User: The target is UPF0235 protein ENV68_00460 from Burkholderiales.

Target sequence: MSSSARYPAWLHSDGAATLLDVHVVPNARRTQLDGEHGDMLRVRLGAPAVDGKANAAMTDFLATCCAVPRRDVQIRSGLAARRKRVRIEAPADAVWLRLSVLLQQSG

Starting nanobody, numbered sequentially along the chain: QVQLQESGGGLVQAGGSLRLSCAVSGITISSYNMYWYRQAPGKQRELVAIISRSGDTPYADSAKGRFTISRDNTKNTVYLQMDNLKPEDTAVYYCNAAGRYGAYWGQGTQVTVSS

Folding the sequences together gives this model.
Amino acid sequence: MSSSARYPAWLHSDGAATLLDVHVVPNARRTQLDGEHGDMLRVRLGAPAVDGKANAAMTDFLATCCAVPRRDVQIRSGLAARRKRVRIEAPADAVWLRLSVLLQQSG
Amino acid sequence: QVQLQESGGGLVQAGGSLRLSCAVSGITISSYNMYWYRQAPGKQRELVAIISRSGDTPYADSAKGRFTISRDNTKNTVYLQMDNLKPEDTAVYYCNAAGRYGAYWGQGTQVTVSS
Repeated sequence: MSSSARYPAWLHSDGAATLLDVHVVPNARRTQLDGEHGDMLRVRLGAPAVDGKANAAMTDFLATCCAVPRRDVQIRSGLAARRKRVRIEAPADAVWLRLSVLLQQSG
Repeated sequence: QVQLQESGGGLVQAGGSLRLSCAVSGITISSYNMYWYRQAPGKQRELVAIISRSGDTPYADSAKGRFTISRDNTKNTVYLQMDNLKPEDTAVYYCNAAGRYGAYWGQGTQVTVSS
């Protein structure tokens, strides 16, 4: 791996925004970041995998983590899948700074 | 039109302090996440500090404990207080607003820290 890699494999710059590759685990005891699994960010959700509830819980949680409004977090693919690509209307540097701190605290 | 204008840079001896200002027009800063970046010669621009809409203030490791980002919503101005400055802090410092409005940058202000 090159020493010039700025971000983990699951975090990508998308112009002024950020793309995340997320693995969702629904029906968890509480909502939390649960580290990396493969090339994905694993997110546990305290919501069931029905009627879009897990998707809503995930977008709410990531919005809080990144300090952006809910409308600035959008699922770009994988609406019905546990592996999702999510767009966040914030710079990759800022998203990485915030998520890296939270991952250290939860680990 | 959104305009960001940095000031307060200059030459300072190691161990000294500077306060940078970013005067903003065209947006209301309390409604946005605001950022300070810096770029040293020959290096990529790097994030230094964030002040979010809610007022929380994450810092890059290089800035923690020495720099303080703040804002004055009545003046629509963002600040970066830099204490215990080191030669490696020498850079052009940029104020930034980014998100769904795109990315807006100021012209930058030069900070030079002599040993």

Advisor: All the structures and binding outcomes here are computed predictions, and none is an experimental measurement.

User: What does Tyr35Leu do in the nanobody's CDR1?

Advisor: This mutant ranks far lower than the starting design. Tyr35 rests against the target's Pro91 and Ala94, whereas with leucine the nanobody has no reliable placement. Leucine is hydrophobic too, but probably lacks the reach and flat face of the ring.

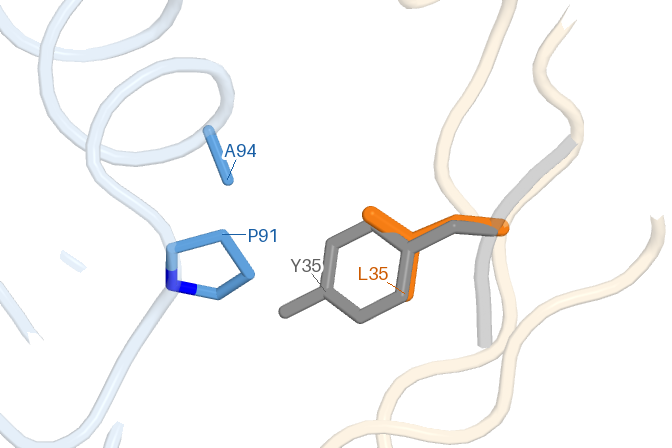
Tyr35Leu overlaid on the earlier pose near target Pro91 and Ala94, with the old side chain gray, the new one orange and target residues blue. These views use one predicted model apiece and draw its polar contacts as dashes; the discussion ignores those that don't recur across predictions.

User: What about Arg53Met in CDR2, with Gly99Tyr and Arg100Trp in CDR3?

Advisor: The combination is predicted to bind far more weakly. In the starting design, Arg53 grazes the target's Pro69 and Gly99 its Glu89, while Arg100 lies along target Arg71 and forms a salt bridge with Asp72. Tryptophan cannot make that bridge, but the mutant's pose is too uncertain to single out a cause.

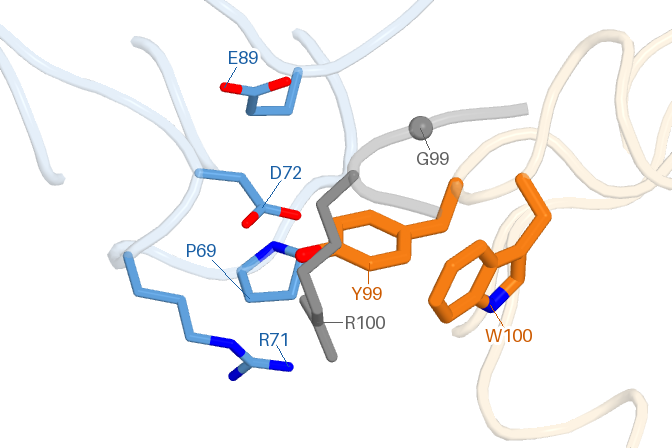
Gly99Tyr and Arg100Trp, with target Pro69, Arg71, Asp72 and Glu89.

User: And Gly99Tyr alone?

Advisor: It ranks lower than the starting design. Glycine's faint contact with target Glu89 goes, and the tyrosine finds no lasting partner. Hydrogen bonds appear elsewhere, from nanobody Tyr37 to target Asp93 and from nanobody Ser52 to target Arg98, so the contacts do not readily explain the drop.

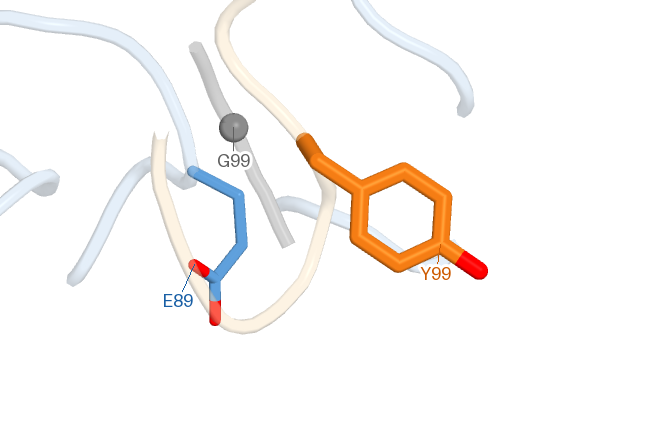
Gly99Tyr, with target Glu89.

User: How do Tyr35Arg, Ile50Met and Tyr59Phe fare together?

Advisor: They underperform badly in silico. Tyr35 covers the target's Pro91 and Ala94, Ile50 in CDR2 meets its Ala94 and Leu97, and Tyr59 just brushes Leu97. The mutant has no dependable pose. Putting a charge on that nonpolar patch is a plausible cause, though the changes are not separated.

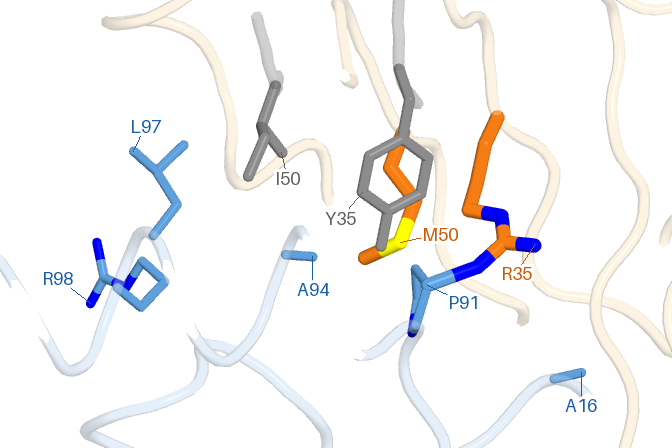
Tyr35Arg and Ile50Met, with target Ala16, Pro91, Ala94, Leu97 and Arg98.

User: What happens with Pro58Leu in CDR2?

Advisor: It is predicted to bind more tightly than the starting design and becomes the current lead. Proline sits against Leu97 and Arg98 on a target helix, and leucine keeps those contacts while reaching Val101. The wider hydrophobic contact seems to outweigh the loss of the salt bridge between nanobody Asp56 and target Arg98.

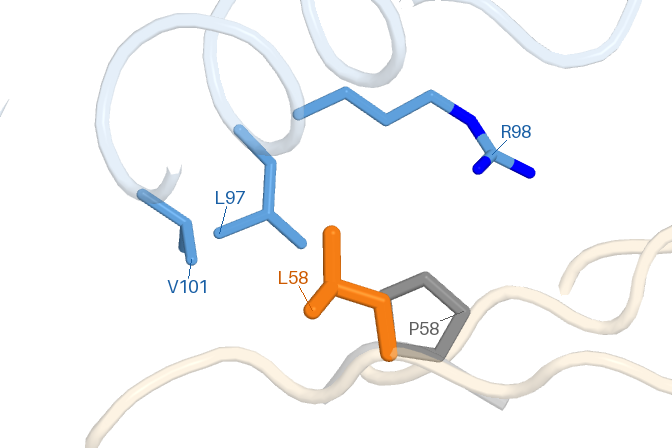
Pro58Leu, with target Leu97, Arg98 and Val101.

User: With Leu58 in place, what does Ala98Val do in CDR3?

Advisor: It ranks about level with the current lead and is not kept. Alanine touches the target's Pro91, and valine touches Ala16 as well. There appears to be room for a slightly larger side chain, but the added contact brings no clear gain.

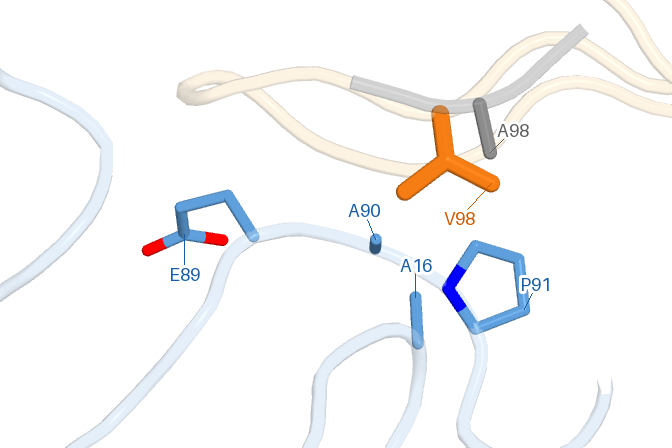
Ala98Val, with target Ala16, Glu89, Ala90 and Pro91.

User: And Arg100Ile?

Advisor: This change is computed to be unfavorable. In the current lead, Arg100 lies against the target's Arg71 despite their shared positive charge, while isoleucine contacts target Glu89 instead. Removing the repulsion is not enough, perhaps because a long polar side chain suits these charged loops better than a short hydrophobic one.

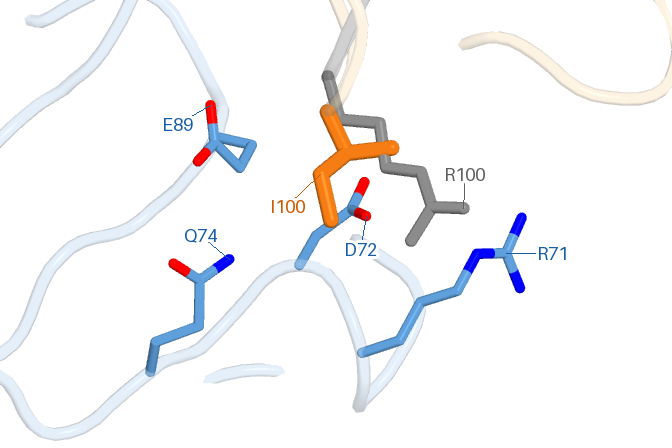
Arg100Ile, with target Arg71, Asp72, Gln74 and Glu89.

User: What if Arg100Ile comes with Tyr35Leu and Gly99Ser?

Advisor: That mutant ranks far below the current lead. No trustworthy complex emerges to replace the contacts of Tyr35 with target Pro91 and Ala94, Gly99 with target Glu89, and Arg100 with target Arg71. Tyr35Leu and Arg100Ile each lower the ranking alone, so this says little about serine.

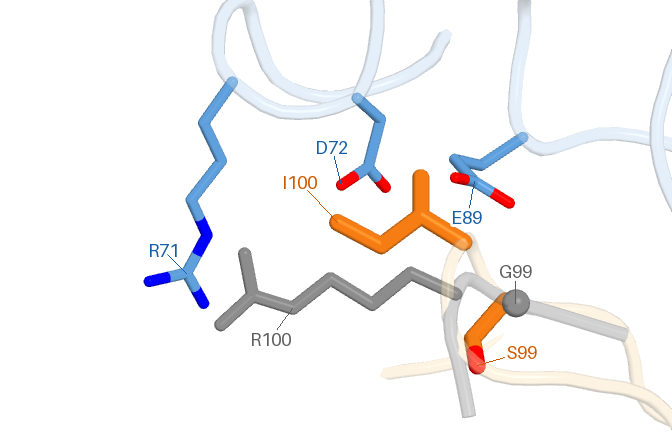
Arg100Ile and Gly99Ser overlaid on the earlier pose, with target Arg71, Asp72 and Glu89.

User: How about Asn33Ile, Arg53Phe and Tyr59Trp?

Advisor: Predicted binding is much weaker. In the current lead, Asn33 in CDR1 hydrogen-bonds to the backbone of target Ala67, Arg53 leans on target Pro69, and Tyr59 skims target Leu97. Isoleucine's side chain cannot form that bond, and the new rings might crowd their surroundings, but the pose is unresolved and the cause stays open.

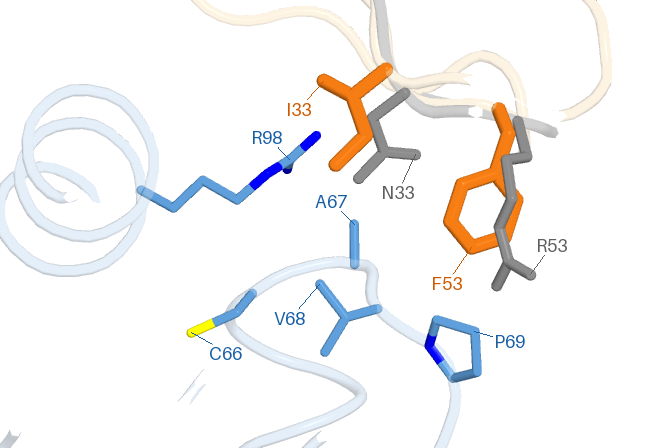
Arg53Phe and Asn33Ile, with target Cys66, Ala67, Val68, Pro69 and Arg98.

User: What does Asn33Ser do by itself?

Advisor: It underperforms the current lead in silico. Asparagine's hydrogen bond to the backbone of target Ala67 gives way to a glancing contact. Serine is also polar, but is probably too short to bridge the gap.

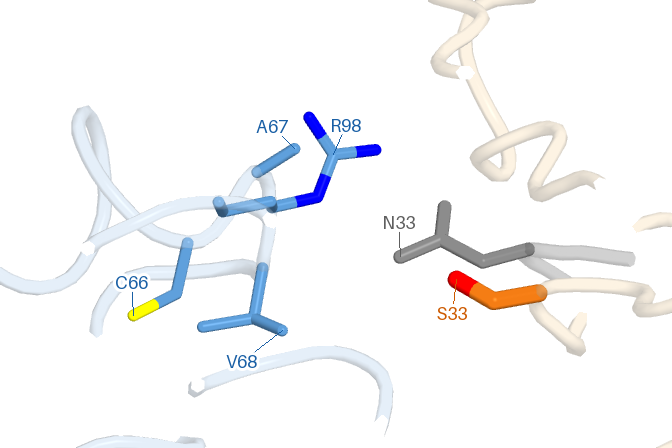
Asn33Ser, with target Cys66, Ala67, Val68 and Arg98.

User: What comes of Tyr35Phe and Ile50Ala, with Asn96Phe in CDR3?

Advisor: The set is computed to be strongly unfavorable. In the current lead, Tyr35 covers target Pro91 and Ala94, Ile50 meets target Ala94, Leu97 and Arg98, and Asn96 lightly touches Pro91. The mutant cannot be placed with confidence. Phe35 keeps the ring, but the other changes remove and add bulk nearby, so this does not show whether the tyrosine hydroxyl matters.

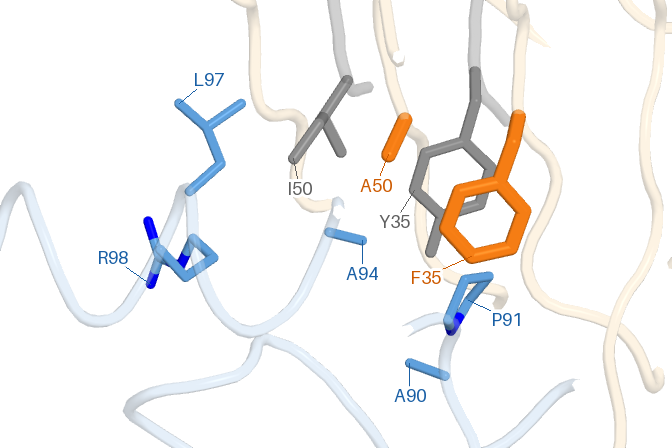
Tyr35Phe and Ile50Ala, with target Ala90, Pro91, Ala94, Leu97 and Arg98.

User: And Ala103Leu in CDR3?

Advisor: It ranks lower than the current lead. Alanine only grazes the target's Ala16, while leucine presses against it more fully. The contacts do not explain why this fares worse.

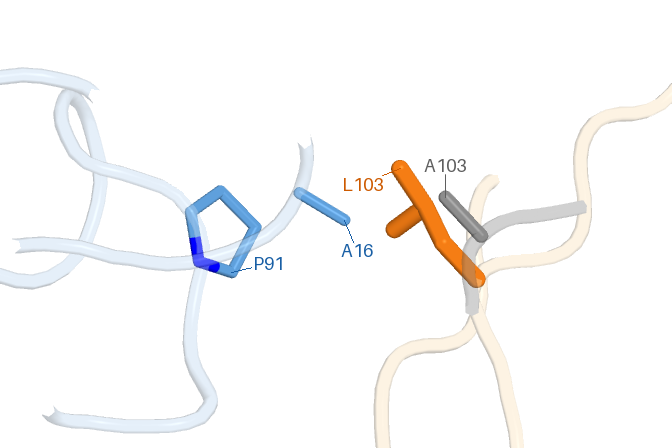
Ala103Leu, with target Ala16 and Pro91.

User: What is the result for Tyr35Val?

Advisor: The mutant is predicted to bind far more weakly. The ring's contact with target Pro91 and Ala94 is replaced by no well-defined interface. Valine is shorter even than leucine, which supports the idea that hydrophobicity alone is insufficient here.

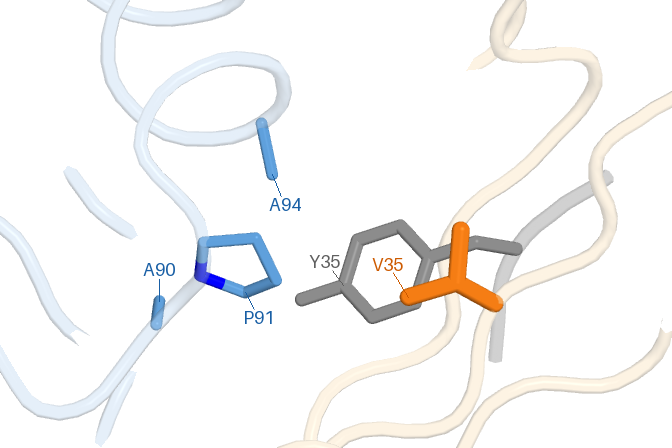
Tyr35Val, with target Ala90, Pro91 and Ala94.

User: What about Leu58Tyr, Arg100Ile and Ala103Asn?

Advisor: Together they rank far lower. In the current lead, Leu58 fits against the target's Leu97, Arg98 and Val101, Arg100 against its Arg71, and Ala103 lightly against its Ala16. The mutant settles into no clear position. Arg100Ile alone costs less, so the other changes probably contribute, perhaps through a poor fit of tyrosine on the helix.

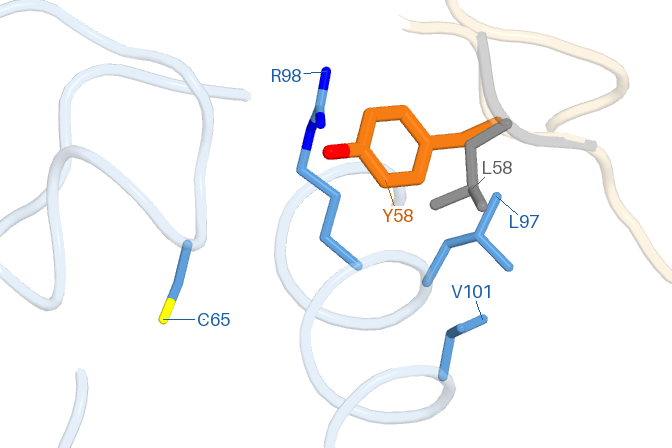
Leu58Tyr overlaid on the earlier pose, with target Cys65, Leu97, Arg98 and Val101.

User: How do Ile50Gln, Ala98Val and Gly99Asn fare?

Advisor: This mutant outperforms the current lead in silico and takes its place, with all of these changes carried forward alongside Leu58. Isoleucine offers only nonpolar contact with target Ala94, Leu97 and Arg98. Glutamine gives up Leu97 but stays against the other two, hydrogen-bonding to the Ala94 backbone and to Arg98. The salt bridge from nanobody Asp56 to target Arg98 also returns.

Nanobody Val98 touches target Pro91 as alanine does, and Asn99 brushes target Asp72 as well as Glu89. Since Ala98Val alone is neutral and Asn99 makes little contact, glutamine is the likeliest contributor, but no mutant isolates it.

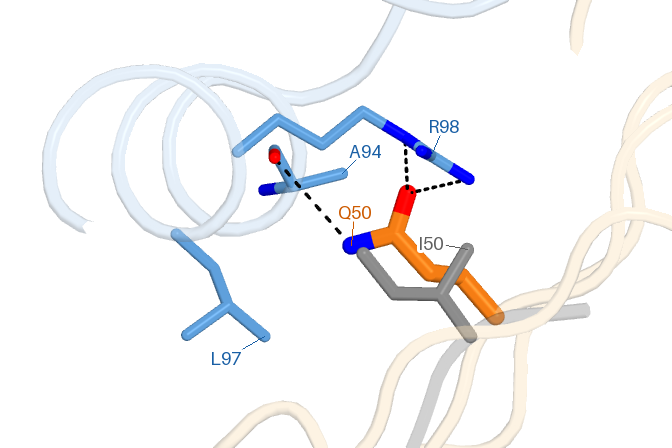
Ile50Gln, with target Ala94, Leu97 and Arg98.

User: What does Tyr35Gly do to this design?

Advisor: It is computed to be highly unfavorable. Glycine leaves no side chain to cover target Pro91 and Ala94, and no convincing pose remains. Even with the new hydrogen bonds nearby, the interface appears to depend on the tyrosine.

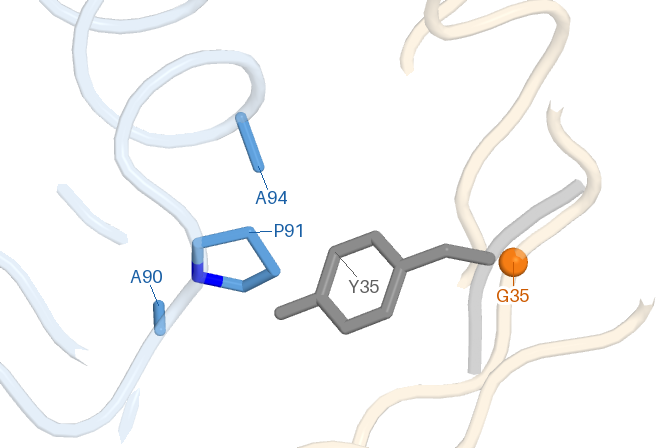
Tyr35Gly overlaid on the earlier pose, with target Ala90, Pro91 and Ala94.

User: And Asn96Trp?

Advisor: It ranks far lower than the current lead. Asparagine just reaches the target's Pro91, while tryptophan lies against both Pro91 and Ala16. However, nanobody Asn33 and Gln50 lose their hydrogen bonds to the target backbone at Ala67 and Ala94, and Tyr35 loses contact with Ala94. The bulky ring seems to push the nanobody out of its seat.

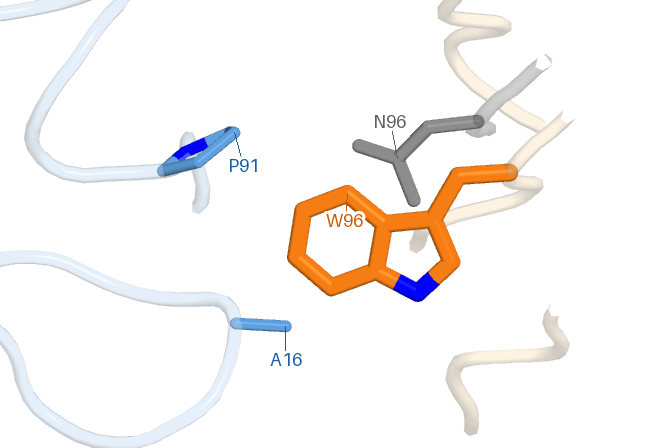
Asn96Trp, with target Ala16 and Pro91.

User: What about Asn33Phe, Tyr35Arg and Leu58Pro?

Advisor: Binding is predicted to be far weaker. These changes replace the side chains that bond to target Ala67, cover its Pro91 and Ala94, and rest on its Leu97 and Arg98. The mutant's placement is unreliable. Other mutants suggest that each position matters, but their shares of this loss are unknown.

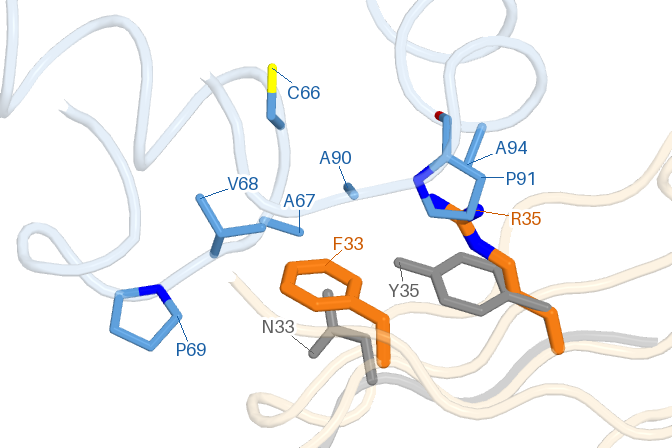
Tyr35Arg and Asn33Phe overlaid on the earlier pose, with target Cys66, Ala67, Val68, Pro69, Ala90, Pro91 and Ala94.

User: Which design ranks highest overall?

Advisor: The one carrying Ile50Gln, Pro58Leu, Ala98Val and Gly99Asn. It ranks far higher than the starting design, and its interface is predicted with confidence.

Final sequence: QVQLQESGGGLVQAGGSLRLSCAVSGITISSYNMYWYRQAPGKQRELVAQISRSGDTLYADSAKGRFTISRDNTKNTVYLQMDNLKPEDTAVYYCNAVNRYGAYWGQGTQVTVSS

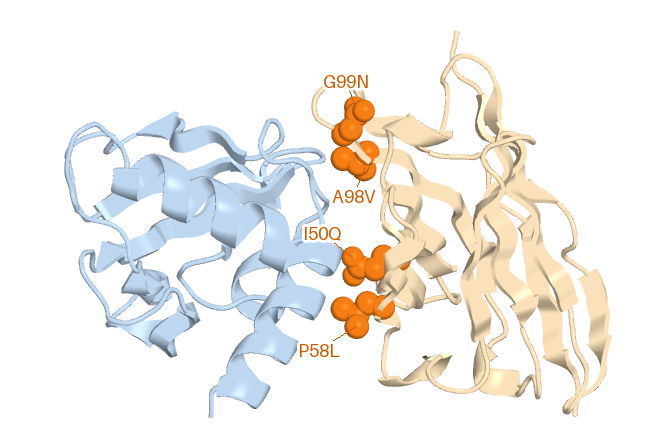
The whole final complex, with the target pale blue, the nanobody pale orange and the side chains that differ from the start as orange spheres.

User: What does this target want from a binder?

Advisor: The predictions favor covering the target's Pro91 and the adjoining helix from Asp93 to Arg98. Nanobody Tyr35 is central, as every mutant that replaces it ranks far lower. Along the helix, they favor leucine over proline at nanobody position 58. The top design also has Gln50 hydrogen-bonding to target Ala94 and Arg98, and Asp56 pairing with that arginine. Framework Tyr37 and Leu47 lie on the same helix, and Gln44 and Arg45 bond to target Arg6, though none of these framework positions is varied.

Facing the target's loops, the predictions favor Asn33, long enough to bond to the Ala67 backbone, and Arg100 over isoleucine beside the charged Arg71, Asp72 and Glu89. Nanobody position 98 accepts alanine or valine against target Pro91.

They disfavor smaller nonaromatic residues at nanobody position 35 and added bulk in CDR3, such as Trp96, Tyr99 or Leu103. Extra contact alone does not ensure tighter predicted binding, especially when it comes at the cost of hydrogen bonds to the target's backbone.